The target is 2-amino-4-hydroxy-6-hydroxymethyldihydropteridine pyrophosphokinase, a folate biosynthesis enzyme from Oceanospirillales. Its binding site spans a helix, a neighboring strand and loop, and a stretch near the C-terminus. The binder is a nanobody, numbered sequentially along its chain. All structures and outcomes here are computed, with no binding measurements behind them.

Target sequence: MNYYLISLGSNINADEFLPKALNLINSDYDIISYSHVLQNPACGEYFKSPFHNQLLLLKSSQENKQLKKVFEEFEIQLGREGKSPERKYKDRTIDIDILSQAKTPLEALAIPLTEPYNQRLMNDWQLPTFS

Starting nanobody, the first working design: QVQLVESVGGLVQPGDSLRLSCAASGPTFSLYLIAWFRQVPGKEREFVSHIDVIGRTKYADSVEGRFTISRDSAKRTVYLQMNTLAPEDTAAYYCAALSGYFAGLDSPEYYESWGQGTLVTVSS

The two are predicted to dock like this:
Amino acid sequence: MNYYLISLGSNINADEFLPKALNLINSDYDIISYSHVLQNPACGEYFKSPFHNQLLLLKSSQENKQLKKVFEEFEIQLGREGKSPERKYKDRTIDIDILSQAKTPLEALAIPLTEPYNQRLMNDWQLPTFS
Amino acid sequence: QVQLVESVGGLVQPGDSLRLSCAASGPTFSLYLIAWFRQVPGKEREFVSHIDVIGRTKYADSVEGRFTISRDSAKRTVYLQMNTLAPEDTAAYYCAALSGYFAGLDSPEYYESWGQGTLVTVSS
Repeated sequence: MNYYLISLGSNINADEFLPKALNLINSDYDIISYSHVLQNPACGEYFKSPFHNQLLLLKSSQENKQLKKVFEEFEIQLGREGKSPERKYKDRTIDIDILSQAKTPLEALAIPLTEPYNQRLMNDWQLPTFS
Repeated sequence: QVQLVESVGGLVQPGDSLRLSCAASGPTFSLYLIAWFRQVPGKEREFVSHIDVIGRTKYADSVEGRFTISRDSAKRTVYLQMNTLAPEDTAAYYCAALSGYFAGLDSPEYYESWGQGTLVTVSS
């Protein structure tokens, strides 16, 4: 049994697509917890629009490679669903990234996070005690 | 911050039904778990039910089978259908909102926003 720390990101209609991503994941996997959603203002000179980020703690017997393949399929599905008459979408409206795989919840959560938004999400996340 | 408004409660007879609604305003209703709590004067707020952003529900043992929580995203509203009401259901009912999902959501201390409450009285 594996525990996964998952990152969700959405640049467009996050209030629609973050819950839809959670729902797809929940149909196949055991979502133990998810964080609040953080609106992350664009950083850097080249960018741009704000994006929304969220962390998940997931339980599954599947290995990382299989999970990654399933998540890529979800990203494709949700990219097509994000299309609207006023916008042409060929890109994904959601990113689903595996940040960590471990045999315990605490180990999955204990990885170093490099992105400032993930660091902030982790600090604010009210997680259950895993003792 | 999400703002929450409960519907008007009421005075009913034992065995009656009543539906409460919790209407949410603010930009991100779809990102909040919504819960119902109730309180009798002199007691702590008691968990009744919650529904998360993906529709997963939980009920207190005392109301399971009688109460049903549901969510209507288009109306930005969560409903509590209360059937087979009894005098012990008399309380002030509050809706509450939380961004996220974790263990212990039956404790009021974790909720970020609260409605003003509405009184439900079941005749004895």

The first variant has isoleucine in place of Val53 in CDR2 and leucine in place of Ser99 in CDR3, which touch the target's Tyr34 and His36, respectively. Predicted binding declines sharply. Both contacts survive, and Ile53 also reaches the target's Pro19 and Leu22, so the contacts do not explain the loss.

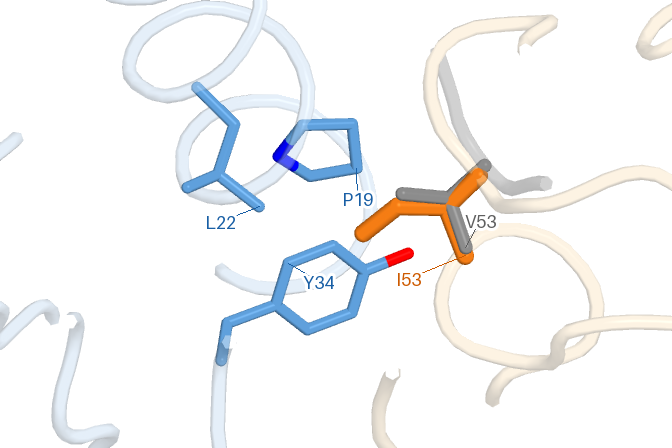
Isoleucine in place of Val53 near the target's Pro19, Leu22 and Tyr34, with the old side chain gray, the new one orange and target residues blue. In every panel, a dashed line is a polar contact in that particular model; a bond that most other predictions lack is treated as absent in the text.

Ile54 lies against the target's helix at Leu22, Asn23 and Asn26, while Phe102 touches its Gln126. With asparagine in place of Ile54 and glutamate in place of Phe102, the binder is predicted to underperform the working design badly. No reliable pose emerges. Losing hydrophobic surface at either position could be responsible.

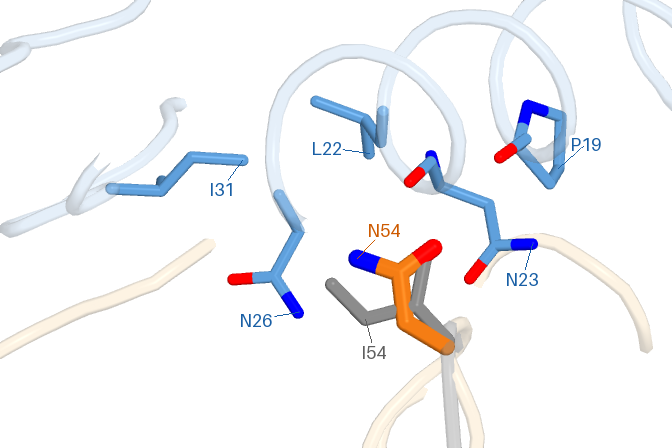
Asparagine in place of Ile54, overlaid on the earlier pose near the target's Leu22, Asn23 and Asn26.

Phenylalanine in place of Tyr110 removes the hydroxyl from a CDR3 ring that touches the target's Gln126. The variant is modelled to bind about as strongly as the working design and is not kept. The contact persists, suggesting that the hydroxyl adds little.

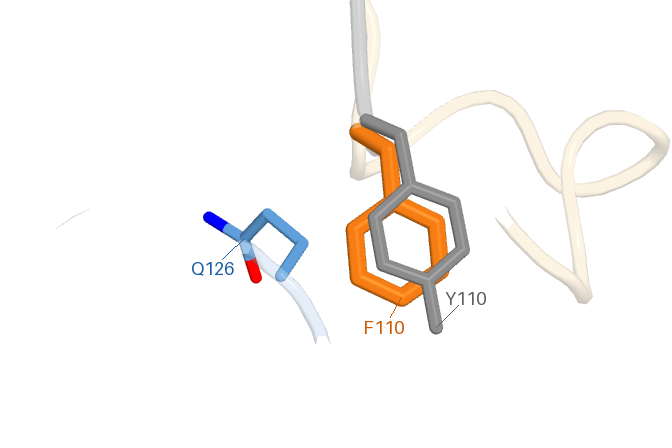
Phenylalanine in place of Tyr110 beside the target's Gln126.

The next variant has arginine in place of Leu31 and leucine in place of both Gly100 and Tyr101. Leu31, in CDR1, contacts the target's Asp15, Pro19 and Val37. Gly100 grazes target residues 34 to 36, and Tyr101 rests on the target's Tyr34 while hydrogen-bonding through its backbone to Ser33 and Tyr34. The combination is predicted to lower affinity greatly. It has no dependable pose, and crowding at the former glycine is just one possible cause.

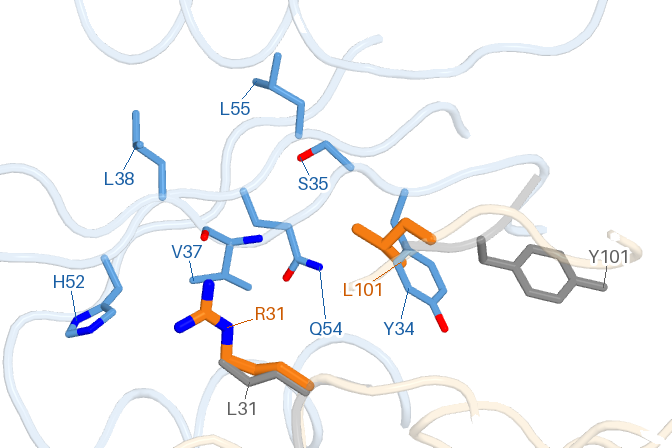
Leucine in place of Tyr101 and arginine in place of Leu31, overlaid on the earlier pose near the target's Tyr34, Val37 and His52.

Tyrosine in place of Ile54, on the target's helix, comes with asparagine in place of Phe102, by the target's Gln126. According to the prediction, this variant binds far worse. Its placement is uncertain, so added bulk at 54 cannot be separated from the lost ring at 102.

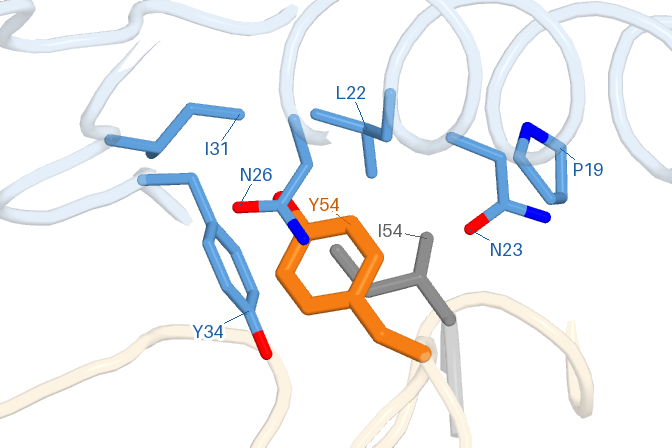
Tyrosine in place of Ile54 near the target's Leu22, Asn23 and Asn26.

Aspartate in place of Leu31 and threonine in place of Val53 alter contacts with the target's Asp15, Pro19 and Val37, and with its Tyr34, respectively. Computed binding goes down steeply, and no convincing pose forms. Both replacements put polar groups against largely nonpolar surface, and the target's Asp15 may repel the new carboxylate.

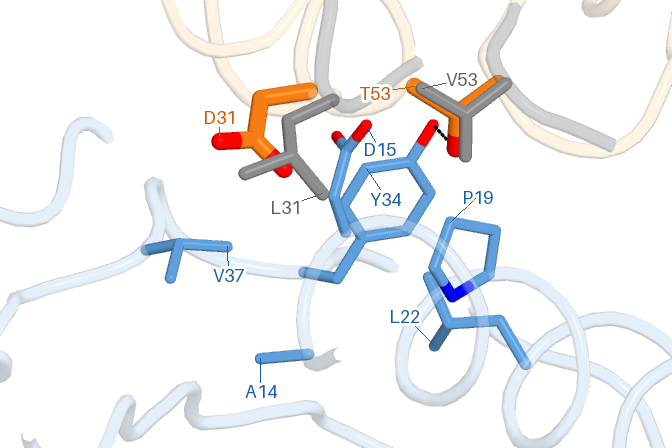
Aspartate in place of Leu31 and threonine in place of Val53 near the target's Asp15, Pro19, Tyr34 and Val37.

Ser30 hydrogen-bonds to the backbone of the target's Asp15. When threonine is introduced in its place, predicted binding holds steady, and serine stays. Threonine's hydroxyl apparently does the same job. The binder's Ser99 also gains a hydrogen bond to the target's Val37 backbone, without evident benefit.

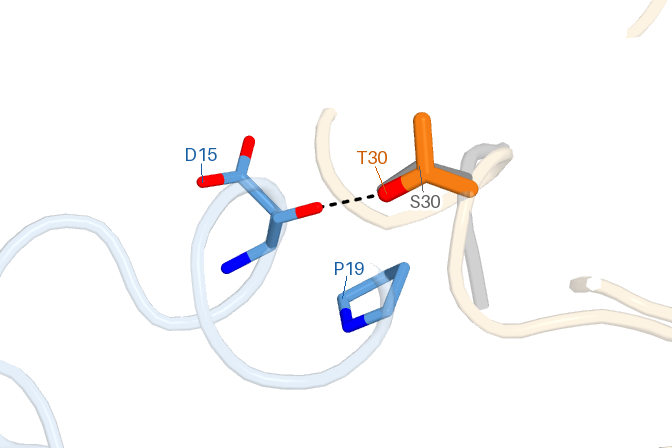
Threonine in place of Ser30 beside the target's Asp15 and Pro19.

Leu31 contacts the target's Asp15, Pro19 and Val37, and Ile54 its Leu22, Asn23 and Asn26. With tyrosine in place of Leu31 and leucine in place of Ile54, the binder is predicted to outperform the working design, which it now succeeds. Tyr31 additionally reaches the target's Ala14, Leu18 and His52, and hydrogen-bonds to His52 and the Asp15 backbone. Leu54 keeps the helix contacts, and the bond from Ser99 appears again. The ring plausibly fills space that leucine leaves empty, though neither replacement is tested alone.

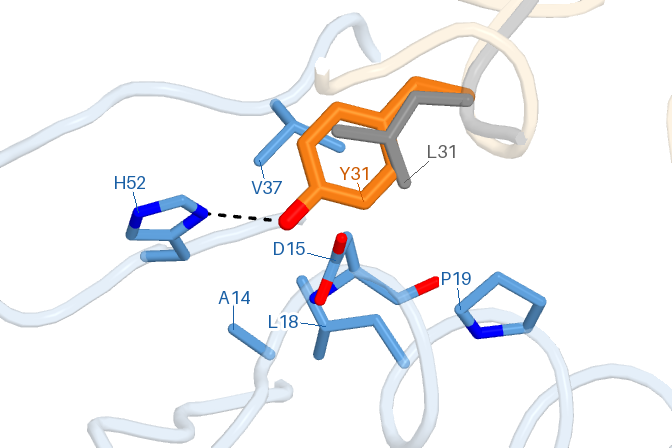
Tyrosine in place of Leu31 among the target's Ala14, Asp15, Leu18, Pro19, Val37 and His52.

Alanine in place of Tyr101 trims the residue that adjoins the target's Ser33 and Tyr34. This variant is modelled to engage the target less strongly. The backbone hydrogen bonds and the Tyr34 contact remain, so the ring may contribute by burying more surface or supporting CDR3.

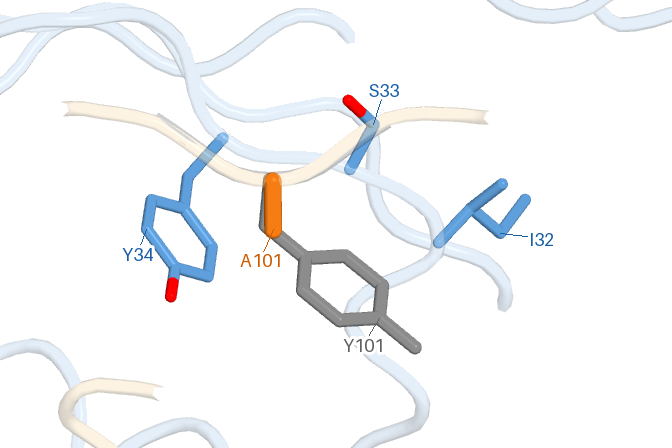
Alanine in place of Tyr101 beside the target's Ile32, Ser33 and Tyr34.

Another variant has tryptophan in place of Tyr31, phenylalanine in place of Leu54 and arginine in place of Tyr101, affecting contacts around the target's His52, Leu22 and Tyr34, respectively. It is predicted to lower affinity. Trp31 loses the tyrosine's hydrogen bonds and its reach to the target's Ala14 and Leu18. Phe54 trades the target's Asn23 for Ile31 and Tyr34, while Arg101 preserves the backbone bonds. The binder's Ser30 and Val53 lose contacts and Ser99 gains some, suggesting that the larger rings shift the fit.

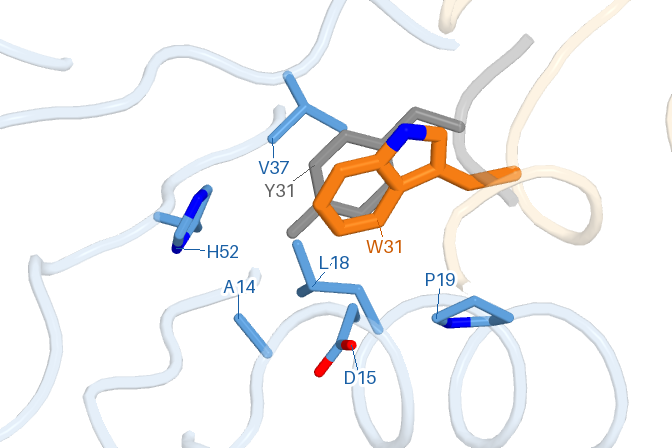
Tryptophan in place of Tyr31 near the target's Asp15, Pro19, Val37 and His52.

Ser99 touches the target's His36 and hydrogen-bonds to its Val37 backbone. According to the prediction, a variant with glutamine in its place binds better, and it becomes the working design. The partners are unchanged and leave the gain unexplained, though a longer side chain might reach them with better geometry.

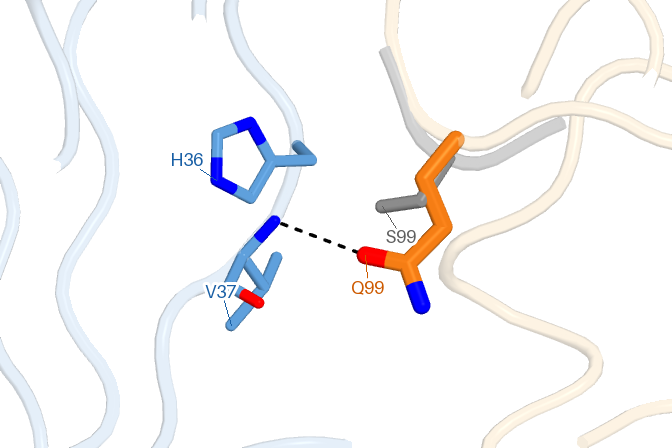
Glutamine in place of Ser99 beside the target's His36 and Val37.

Tyr31 hydrogen-bonds to the target's His52 and Asp15 backbone. If phenylalanine takes its place, computed binding stays about level, and tyrosine is retained. Phe31 loses those bonds but touches all the same residues, implying that the ring matters more than the hydroxyl.

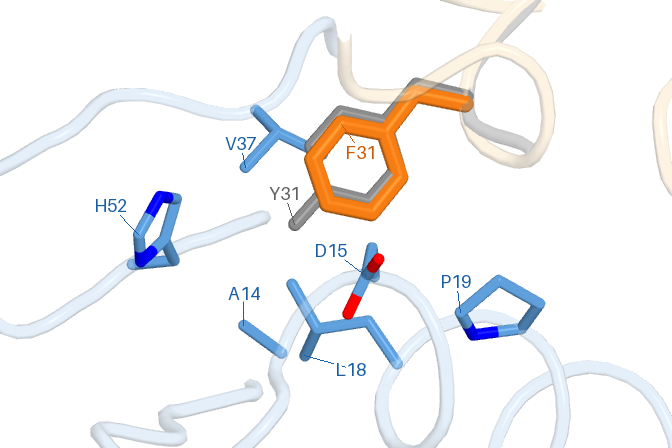
Phenylalanine in place of Tyr31 among the target's Ala14, Asp15, Leu18, Pro19, Val37 and His52.

The binder's Asp52 hydrogen-bonds to the target's Tyr34, and Phe102 now touches its Gln126 and Pro128. When tyrosine in place of Asp52 and threonine in place of Phe102 are introduced, predicted binding declines sharply. No trustworthy pose results. A bulky ring may disrupt the bond to Tyr34, but either replacement could be at fault.

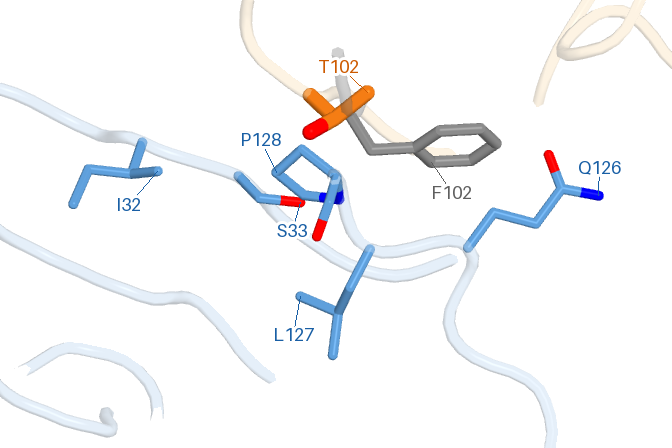
Threonine in place of Phe102 near the target's Gln126, Leu127 and Pro128.

With glutamate in place of Tyr31, next to the target's Asp15 and His52, and aspartate in place of Tyr101, next to its Tyr34, the binder is predicted to fall far short of the working design. The model finds no settled pose. Exchanging both rings for charges probably sacrifices packing and makes burial costly.

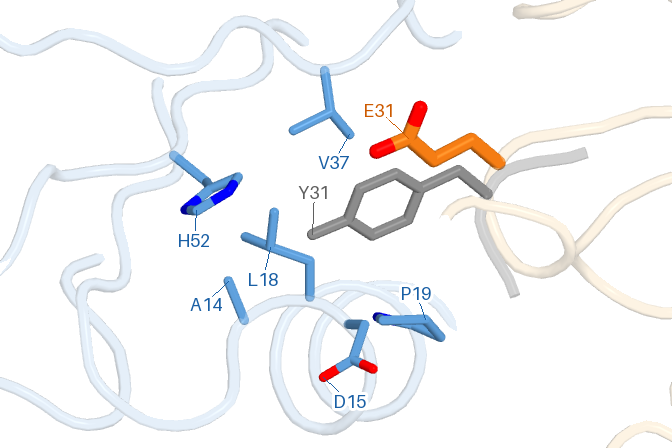
Glutamate in place of Tyr31 near the target's Asp15, Pro19, Val37 and His52.

A further variant has serine in place of Thr28, aspartate in place of Phe102 and glutamate in place of Ser107. Thr28 brushes the target's Gln39, Phe102 touches its Gln126 and Pro128, and Ser107 has no lasting partner. The variant is modelled to bind more strongly, and all three replacements carry forward.

Ser28 hydrogen-bonds to the target's Asp15. Asp102 lies along the target's Leu127, Pro128 and Thr129, bonding to the threonine's backbone and side chain, while Glu107 stays free. Elsewhere, the binder's Tyr31, Asp52 and Tyr101 gain contacts, and Ala103 loses one. The new hydrogen bonds may explain the gain, but the credit cannot be divided. A ring at 102 is evidently dispensable here, so the earlier losses involving that position may stem from the accompanying replacements or from side chains less suited to Thr129.

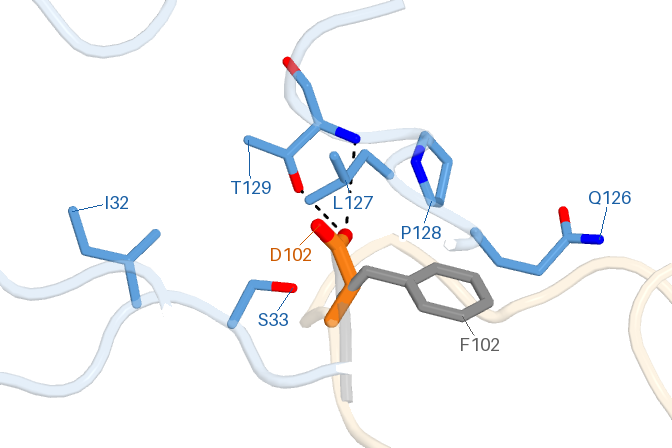
Aspartate in place of Phe102 beside the target's Leu127, Pro128 and Thr129.

Tyr31 now hydrogen-bonds to the target's Ala14, Asp15 and His52 and touches its Leu18, Pro19 and Val37. Asparagine in its place is predicted to lower affinity. Only the Val37 contact remains, presumably because the small amide cannot fill the space.

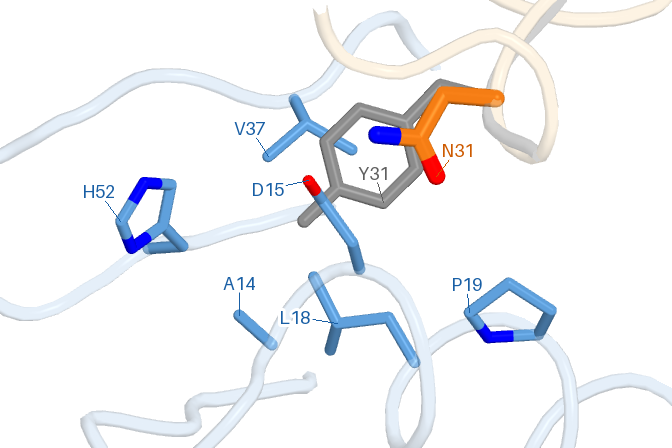
Asparagine in place of Tyr31 near the target's Ala14, Asp15, Leu18, Pro19, Val37 and His52.

The best design overall therefore carries Ser28, Tyr31, Leu54, Gln99, Asp102 and Glu107. It has a confidently modelled interface and is predicted to bind far better than the starting nanobody.

Final sequence: QVQLVESVGGLVQPGDSLRLSCAASGPSFSYYLIAWFRQVPGKEREFVSHIDVLGRTKYADSVEGRFTISRDSAKRTVYLQMNTLAPEDTAAYYCAALQGYDAGLDEPEYYESWGQGTLVTVSS

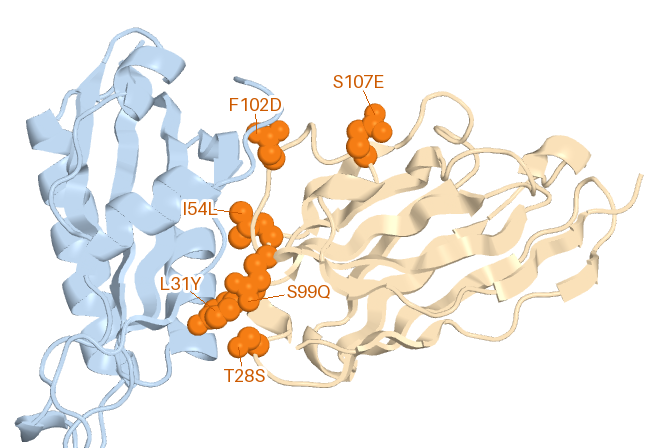
The final complex, with the target pale blue, the binder pale orange and side chains that differ from the start as orange spheres.

For this target, the predictions favor tyrosine or phenylalanine at binder position 31, between the target's helix, Val37 and His52, with small hydroxyl-bearing residues at 28 and 30 facing Asp15. Around the target's Tyr34, they favor keeping the binder's Asp52, Val53 and Tyr101, including the backbone bonds from 101. An aliphatic residue at 54 suits the helix, and glutamine at 99 suits the target's His36 and Val37. Near the target's C-terminus, the best model has aspartate at 102 bonding to Thr129 and an aromatic ring at 110 against Gln126.

The clearest changes to avoid are a small polar residue at 31 and loss of the ring at 101. Charges at 31, polar or aromatic residues at 54, and added bulk at 52 or 100 also accompany weaker predicted binding, although that evidence comes only from combined replacements.